# Reshaping a minibinder for a winged helix-turn-helix regulator

The target was a winged helix-turn-helix transcriptional regulator from Bacteroidota.

Target sequence: MNPPLFDLTYCPIVPALEVIGGKWKPLVVYHIYLGAQRFGSLLRCIPTISKTMLTQQLRELERDGLLHREVFAEVPSRVEYTLTQTGLSLLPVLKAIGAWGRQLKEQQAVPELVA

Starting binder: SLSEEERGKYKEALIKAIENPDKVENPKLLPEALIVYARDLDEDEEINEALKKVGLSVSELRSIFVAATMYYDKPEEVGKAIVEKLKKVIKAKQ

Folding the sequences together gives this model.
Amino acid sequence: MNPPLFDLTYCPIVPALEVIGGKWKPLVVYHIYLGAQRFGSLLRCIPTISKTMLTQQLRELERDGLLHREVFAEVPSRVEYTLTQTGLSLLPVLKAIGAWGRQLKEQQAVPELVA
Amino acid sequence: SLSEEERGKYKEALIKAIENPDKVENPKLLPEALIVYARDLDEDEEINEALKKVGLSVSELRSIFVAATMYYDKPEEVGKAIVEKLKKVIKAKQ
Repeated sequence: MNPPLFDLTYCPIVPALEVIGGKWKPLVVYHIYLGAQRFGSLLRCIPTISKTMLTQQLRELERDGLLHREVFAEVPSRVEYTLTQTGLSLLPVLKAIGAWGRQLKEQQAVPELVA
Repeated sequence: SLSEEERGKYKEALIKAIENPDKVENPKLLPEALIVYARDLDEDEEINEALKKVGLSVSELRSIFVAATMYYDKPEEVGKAIVEKLKKVIKAKQ
């Protein structure tokens, strides 16, 4: 007896959206990838995010295994964020979403005539 | 691993894009160049001097690269988008 290939009540996109949903997590992930590895650097790169929101985004991304938080033993201590392998594997997914979003915006900018 | 000569070519590409975006001949190098220098941007004296000349911050440079990387797939498209955005932002600061 083989299980069904598709379960109509299961959508694998739902757990993905629960992890990456909202506008902030993709921005945070990409900035960490491109070298903004400290809290202050992220705030400067994403000036529209509040400190409280960034704290929450970083905590959730770490909890979900997308980034690693490292504390370096110096005075004062230094905290850096890096992407885990799971976090790195997210980048092509975010690129695909971005490509689709760009295509949507271009379609909205050009009126489409129905033949 | 990259040799010192290879790293130097990426730094030159970043500096040229910052100082003279109109003269960039190989924009597809720019996404990789930022990755190579990602952790050093805040502290590299030559890159920061180039940024000061045009009134651009490290944060602004990084955000331009992120936006282009998020919207385009191929390195050539990403690099061209970076160049066009640099032209606009730097012109707006003059």

All structures and binding outcomes here were computed, and none was tested by experiment.

## Step 1

With T to Q at position 69 and Y to D at position 72, the binder was predicted to bind more loosely than the starting design, which remained the reference. Binder T69 had rested against target Y30, while Y72 lay against target R102 and hydrogen-bonded through its backbone to target K95. The variant could not be placed reliably, leaving its contacts unknown.

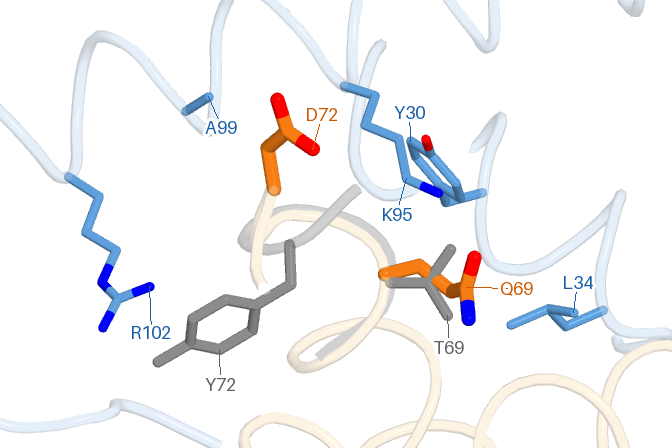
Binder substitutions T to Q at 69 and Y to D at 72 near target Y30, K95 and R102, with old side chains gray, new ones orange and target residues blue. The close-ups each come from a single predicted structure, whose polar contacts are dashed; the text counts only contacts that most of the models share.

## Step 2

Combining S to Q at position 59, Y to T at 71 and D to Y at 73 gave a weaker predicted binder. Binder S59 had nestled against target R44 and C45, Y71 had met target R102, and D73 had grazed target K95. Glutamine may have been too long for position 59, but no dependable complex emerged to show it.

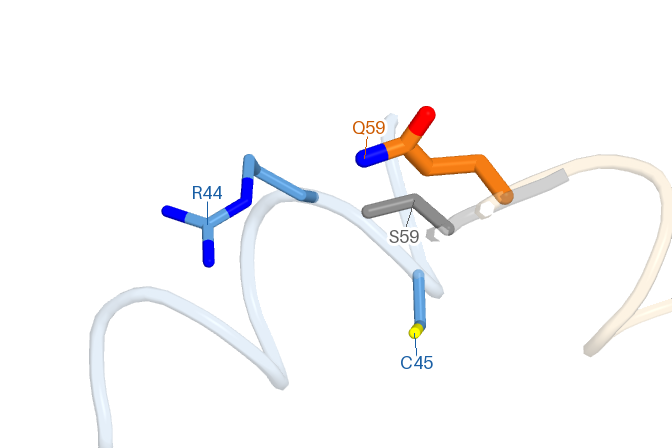
S to Q at binder position 59, with target R44 and C45.

## Step 3

For L to F at position 34 with V to I at 66, predicted affinity fell. The binder's L34 had touched the target's own L34, and binder V66 had sat among target Y30, H31 and L34. Both substitutions added bulk, so crowding was plausible, though the variant's placement was too uncertain to tell.

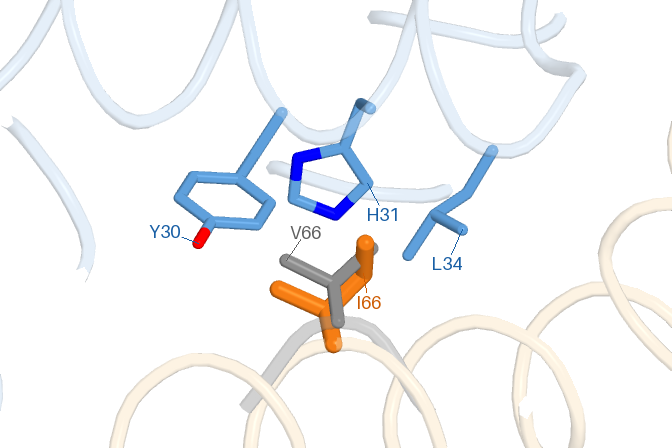
V to I at binder position 66, with target Y30, H31 and L34.

## Step 4

The variant with S to K at position 59 and M to F at 70 was expected to bind less tightly than the reference. Binder M70 had leaned on target L27 and Y30, where a rigid ring might fit less easily than flexible methionine. Lysine at 59 would also have brought positive charge near target R44. No trustworthy pose was available to check either idea.

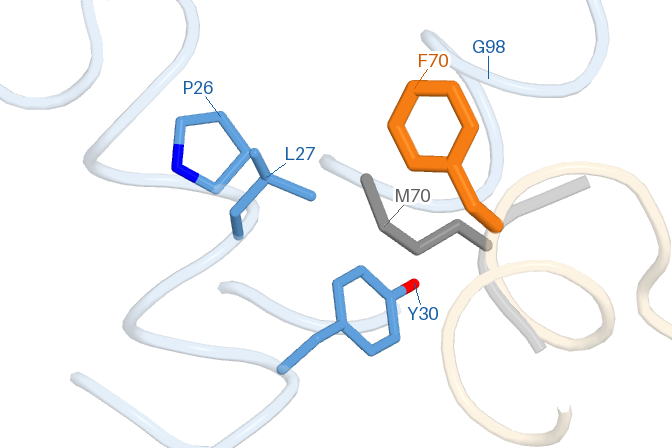
M to F at binder position 70, laid onto the earlier design's pose, with target P26, L27, Y30 and G98.

## Step 5

Next came L to I at position 34, A to L at 38 and Y to T at 72, and predicted affinity decreased. Binder A38 had only brushed target L34 and G35, and leucine would need more room there. Threonine also removed the ring that had met target R102. With the complex unresolved, the cause stayed open, and the starting design remained the reference.

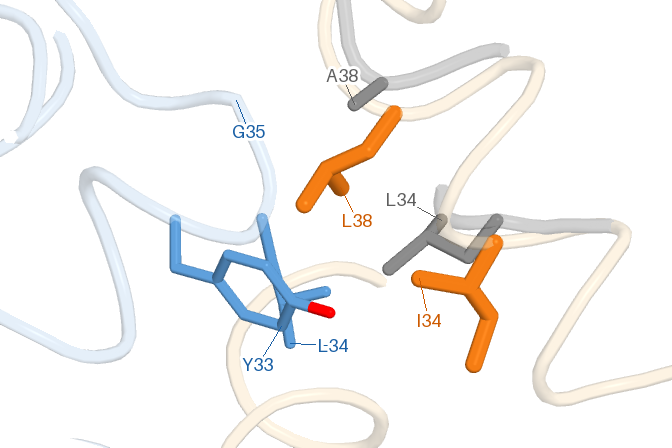
A to L at binder position 38 and L to I at 34, laid onto the earlier design's pose, with target Y33, L34 and G35.

## Step 6

The modeled complex suggested that S to A at position 59, with F to H at 65, tightened binding. Binder A59 kept serine's contact with target R44 and C45, and alanine generally suits a helix better. Binder H65 settled against target L34, which phenylalanine had only skimmed.

Target L34 also gained contact with binder T69, while losing the binder's L34 and a backbone hydrogen bond with binder R62. Binder R39 stopped packing against target Q37. Neither substitution could be credited alone, and both entered the new reference.

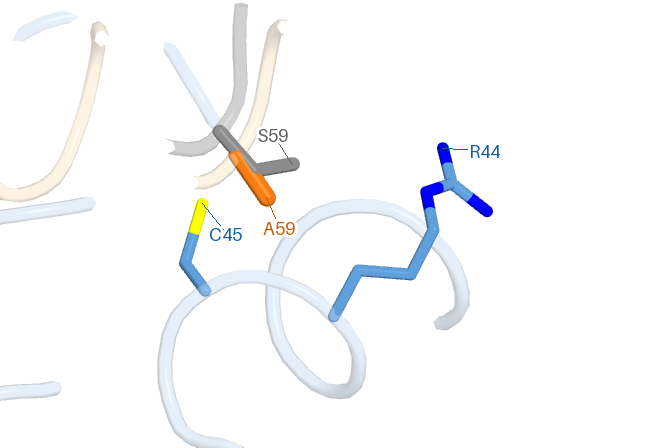
S to A at binder position 59, with target R44 and C45.

## Step 7

Once R to H at position 62 and Y to G at 71 were introduced, predicted binding loosened. Binder R62 had hydrogen-bonded to the backbone of target G35 and rested on A36 and C45. Histidine kept that packing and reached target H31 and L34 with new hydrogen bonds. Binder G71 kept its backbone bond to target R102 but had no side chain to lay against it, and T69 lost its backbone bond to target K95. Glycine may have loosened the helix end, outweighing the richer contacts at 62.

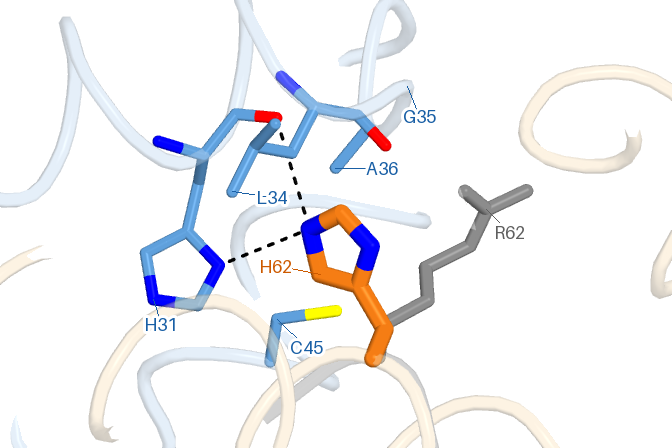
R to H at binder position 62, with target H31, L34, G35, A36 and C45.

## Step 8

Set against the reference, R to K at position 39 with S to N at 63 made a stronger predicted binder. Binder K39 preserved the salt bridge to target E80 but gave up arginine's hydrogen bond to Q37. Binder N63 still bonded to the backbone of target C45 and also reached H31, a bond serine had made in the starting design but since lost. The longer amide may have spanned those partners more easily. Although binder Y71 lost its backbone bond to target R102, the pair became part of the reference.

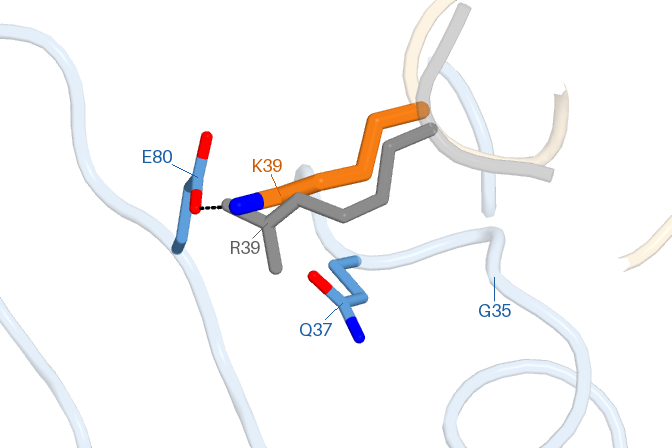
R to K at binder position 39, with target G35, Q37 and E80.

## Step 9

With I to L at position 35, A to D at 38 and Y to N at 71, predicted affinity fell sharply. Binder I35 and A38 had been at the fringe of target L34, and Y71 had rested on target R102. Placing aspartate's charge beside a leucine may have been costly, but the variant found no convincing pose.

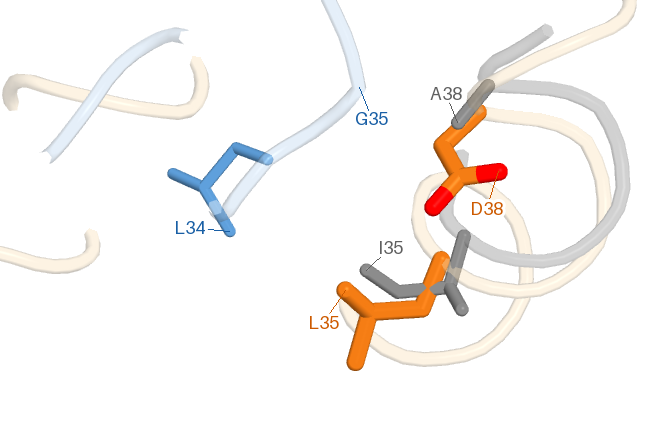
A to D at binder position 38 and I to L at 35, with target L34 and G35.

## Step 10

A to V at position 59, together with Y to E at 72, was expected to bind far less tightly. Branched valine may have crowded target R44 and C45 where alanine had fitted. Binder Y72 had bonded to target K95 through its backbone, so the old contacts did not explain why its side chain should matter, and the new ones could not be established.

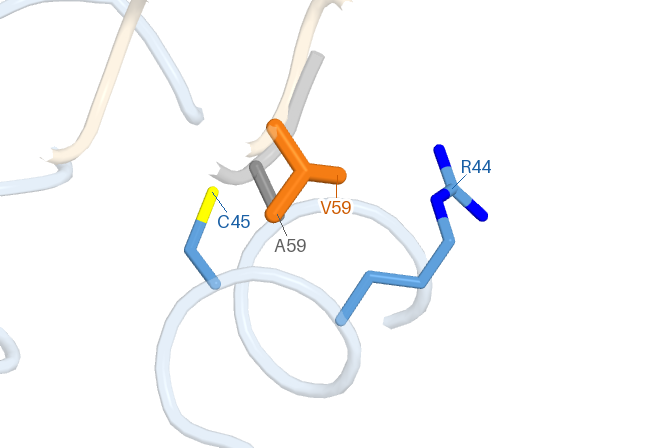
A to V at binder position 59, with target R44 and C45.

## Step 11

For E to Q at position 43 and A to M at 59, computed affinity decreased greatly. Glutamine removed the charge behind binder E43's salt bridge with target R38, while methionine put a long side chain beside target R44 and C45. Either could have mattered, and no reliable complex was obtained.

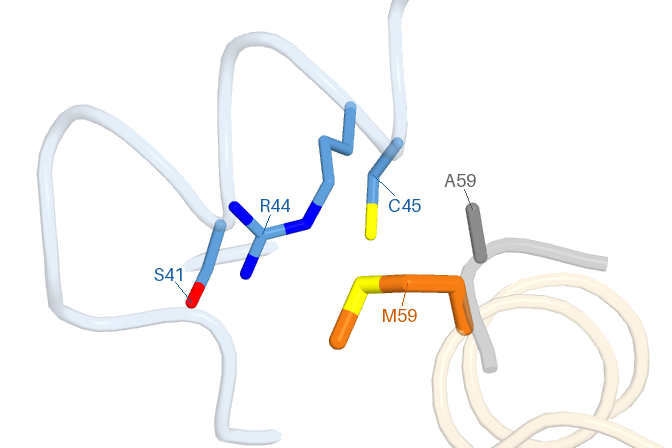
A to M at binder position 59, with target S41, R44 and C45.

## Step 12

Modeling suggested that I to R at position 35 and Y to A at 71 tightened binding. Binder R35 made no lasting target contact, where isoleucine had brushed target L34. Binder A71 still touched target R102 and restored the backbone bond to it. Next door, binder M70 gained packing against target L94 and G98 and a backbone-to-backbone bond with A99.

A small, helix-friendly residue may have let this end of the helix sit closer, though alanine's share was not isolated. This variant became the reference.

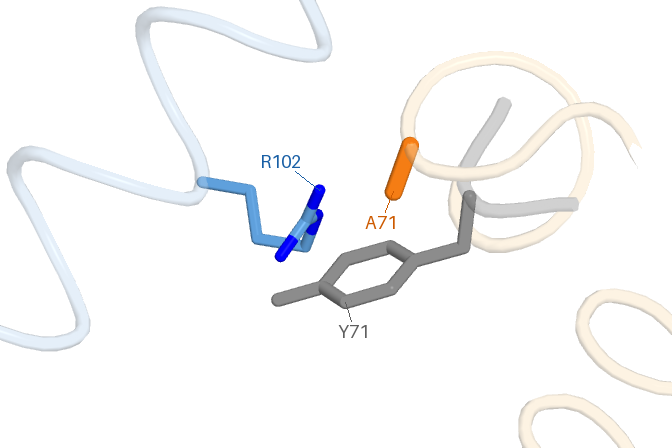
Y to A at binder position 71, with target R102.

## Step 13

With A to M at position 59 and M to F at 70, the binder was predicted to bind much more loosely. Binder A59 had fitted against target R44 and C45, and M70 against target Y30, L94 and G98. The variant had no clear pose. Both substitutions had appeared in earlier losing combinations, hinting that at least one was a poor fit.

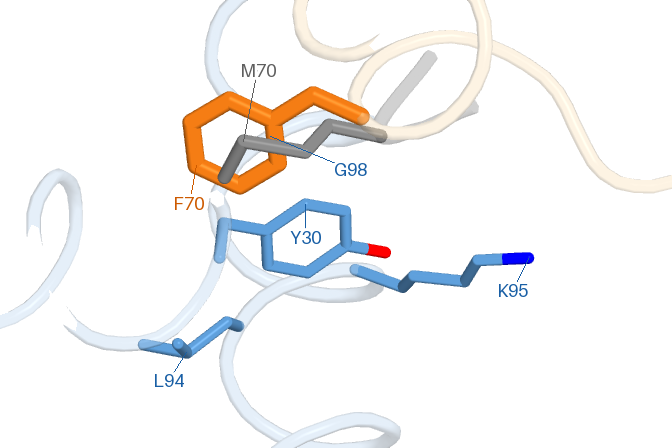
M to F at binder position 70, with target Y30, L94, K95 and G98.

## Step 14

E to D at position 43 with T to L at 69 made a far weaker predicted binder. The shorter D43 lost the salt bridge to target R38. Binder T69 had touched target Y30 and L34 and bonded through its backbone to K95, but leucine kept only L34. Binder M70 also slipped from target L94 and G98, suggesting a shift along the helix.

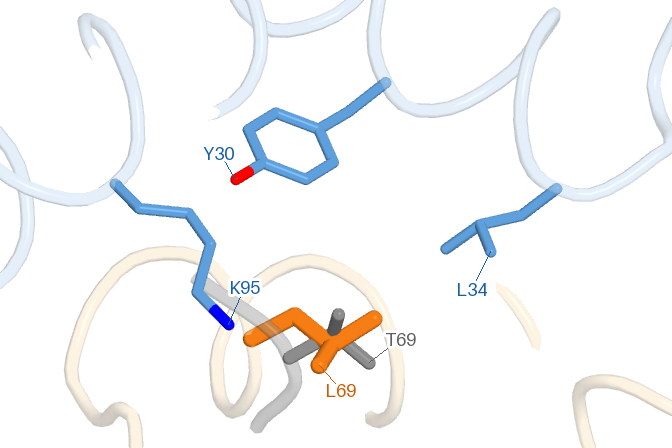
T to L at binder position 69, with target Y30, L34 and K95.

## Step 15

For E to D at position 43, T to H at 69 and V to Q at 78, predicted affinity rose. Binder H69 kept threonine's contacts, added packing on target Y33 and hydrogen-bonded to target Y30. Binder D43 only grazed target R38, and Q78 only grazed target K95. Binder M70 lost target L94 and A99, and D73 no longer packed on K95.

Since D43 also appeared in step 14, the contrast lay with positions 69 and 78. The contacts pointed to histidine, a polar ring suited to neighboring tyrosines. All three substitutions joined the reference.

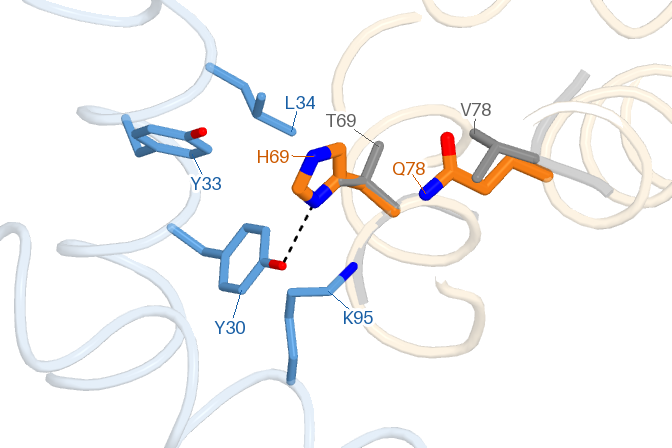
T to H at binder position 69 and V to Q at 78, with target Y30, Y33, L34 and K95.

## Step 16

The variant with S to T at position 57 and E to K at 84 was expected to bind about as tightly as the reference, which was retained. Neither binder position held a steady target contact before or after, probably explaining why even a charge reversal made little difference.

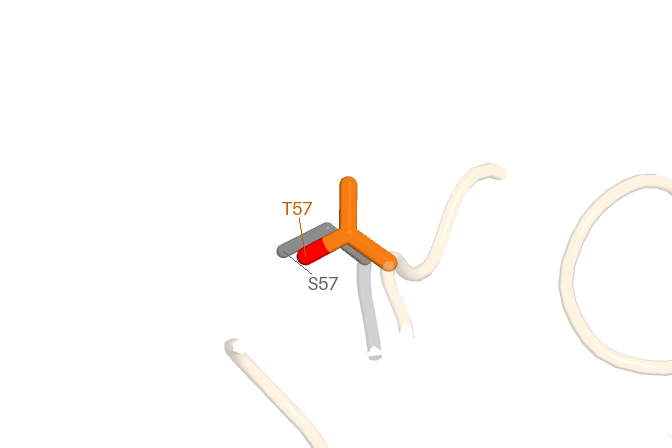
S to T at binder position 57, with no target residue near enough to draw.

## Step 17

With D to Y at position 42 and A to D at 71, predicted affinity decreased steeply. Binder D42 had formed a hydrogen bond with target S41 and a salt bridge with R44, whereas tyrosine merely brushed R44. Binder A59 lost target R44 and C45, and R62 lost A36. Binder D71 gained a salt bridge to target R102, and R35 and A38 picked up contacts, but these apparently could not offset the disruption around R44.

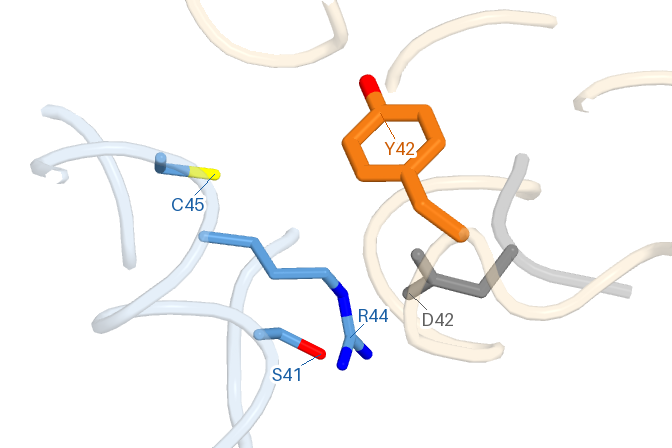
D to Y at binder position 42, with target S41, R44 and C45.

## What this target wants

The best design came from step 15 and carried the substitutions of steps 6, 8, 12 and 15. It had a confidently modeled interface and was predicted to bind far better than the start.

Final binder: SLSEEERGKYKEALIKAIENPDKVENPKLLPEALRVYAKDLDDDEEINEALKKVGLSVAELRNIHVAAHMAYDKPEEQGKAIVEKLKKVIKAKQ

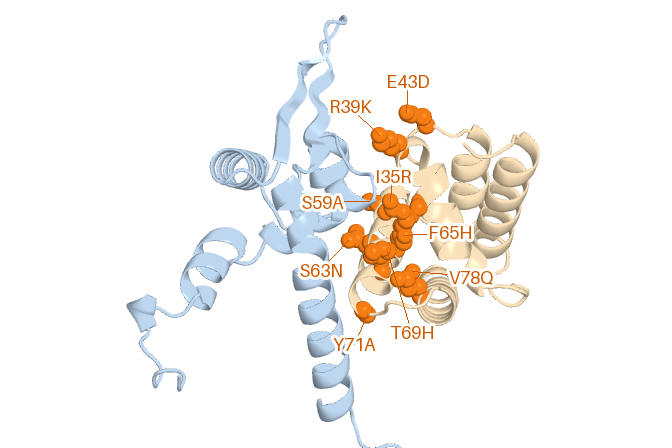
The final complex, with the target pale blue, the binder pale orange and side chains that differ from the start as orange spheres.

The predictions favored an interface carried by the binder's fourth helix. Against target Y30, H31, Y33 and L34, they favored compact, hydrophobic V66 flanked by the polar rings of H65 and H69, with flexible M70 reaching target Y30 and G98. Around target C45, they favored small A59, the long side chain of R62, and an amide at 63 bonding to both H31 and the C45 backbone.

At the edges, the favored binder had acidic D42 beside target S41 and R44, K39 against target Q37, and alanine at 71. Its Y72 backbone and acidic D73 both engaged target K95.

The predictions disfavored combinations that put anything larger than serine at binder position 59, enlarged A38, placed phenylalanine at 70 or leucine at 69, or replaced D42 or Y72. Because substitutions always came in groups, these preferences remain inferences about each position.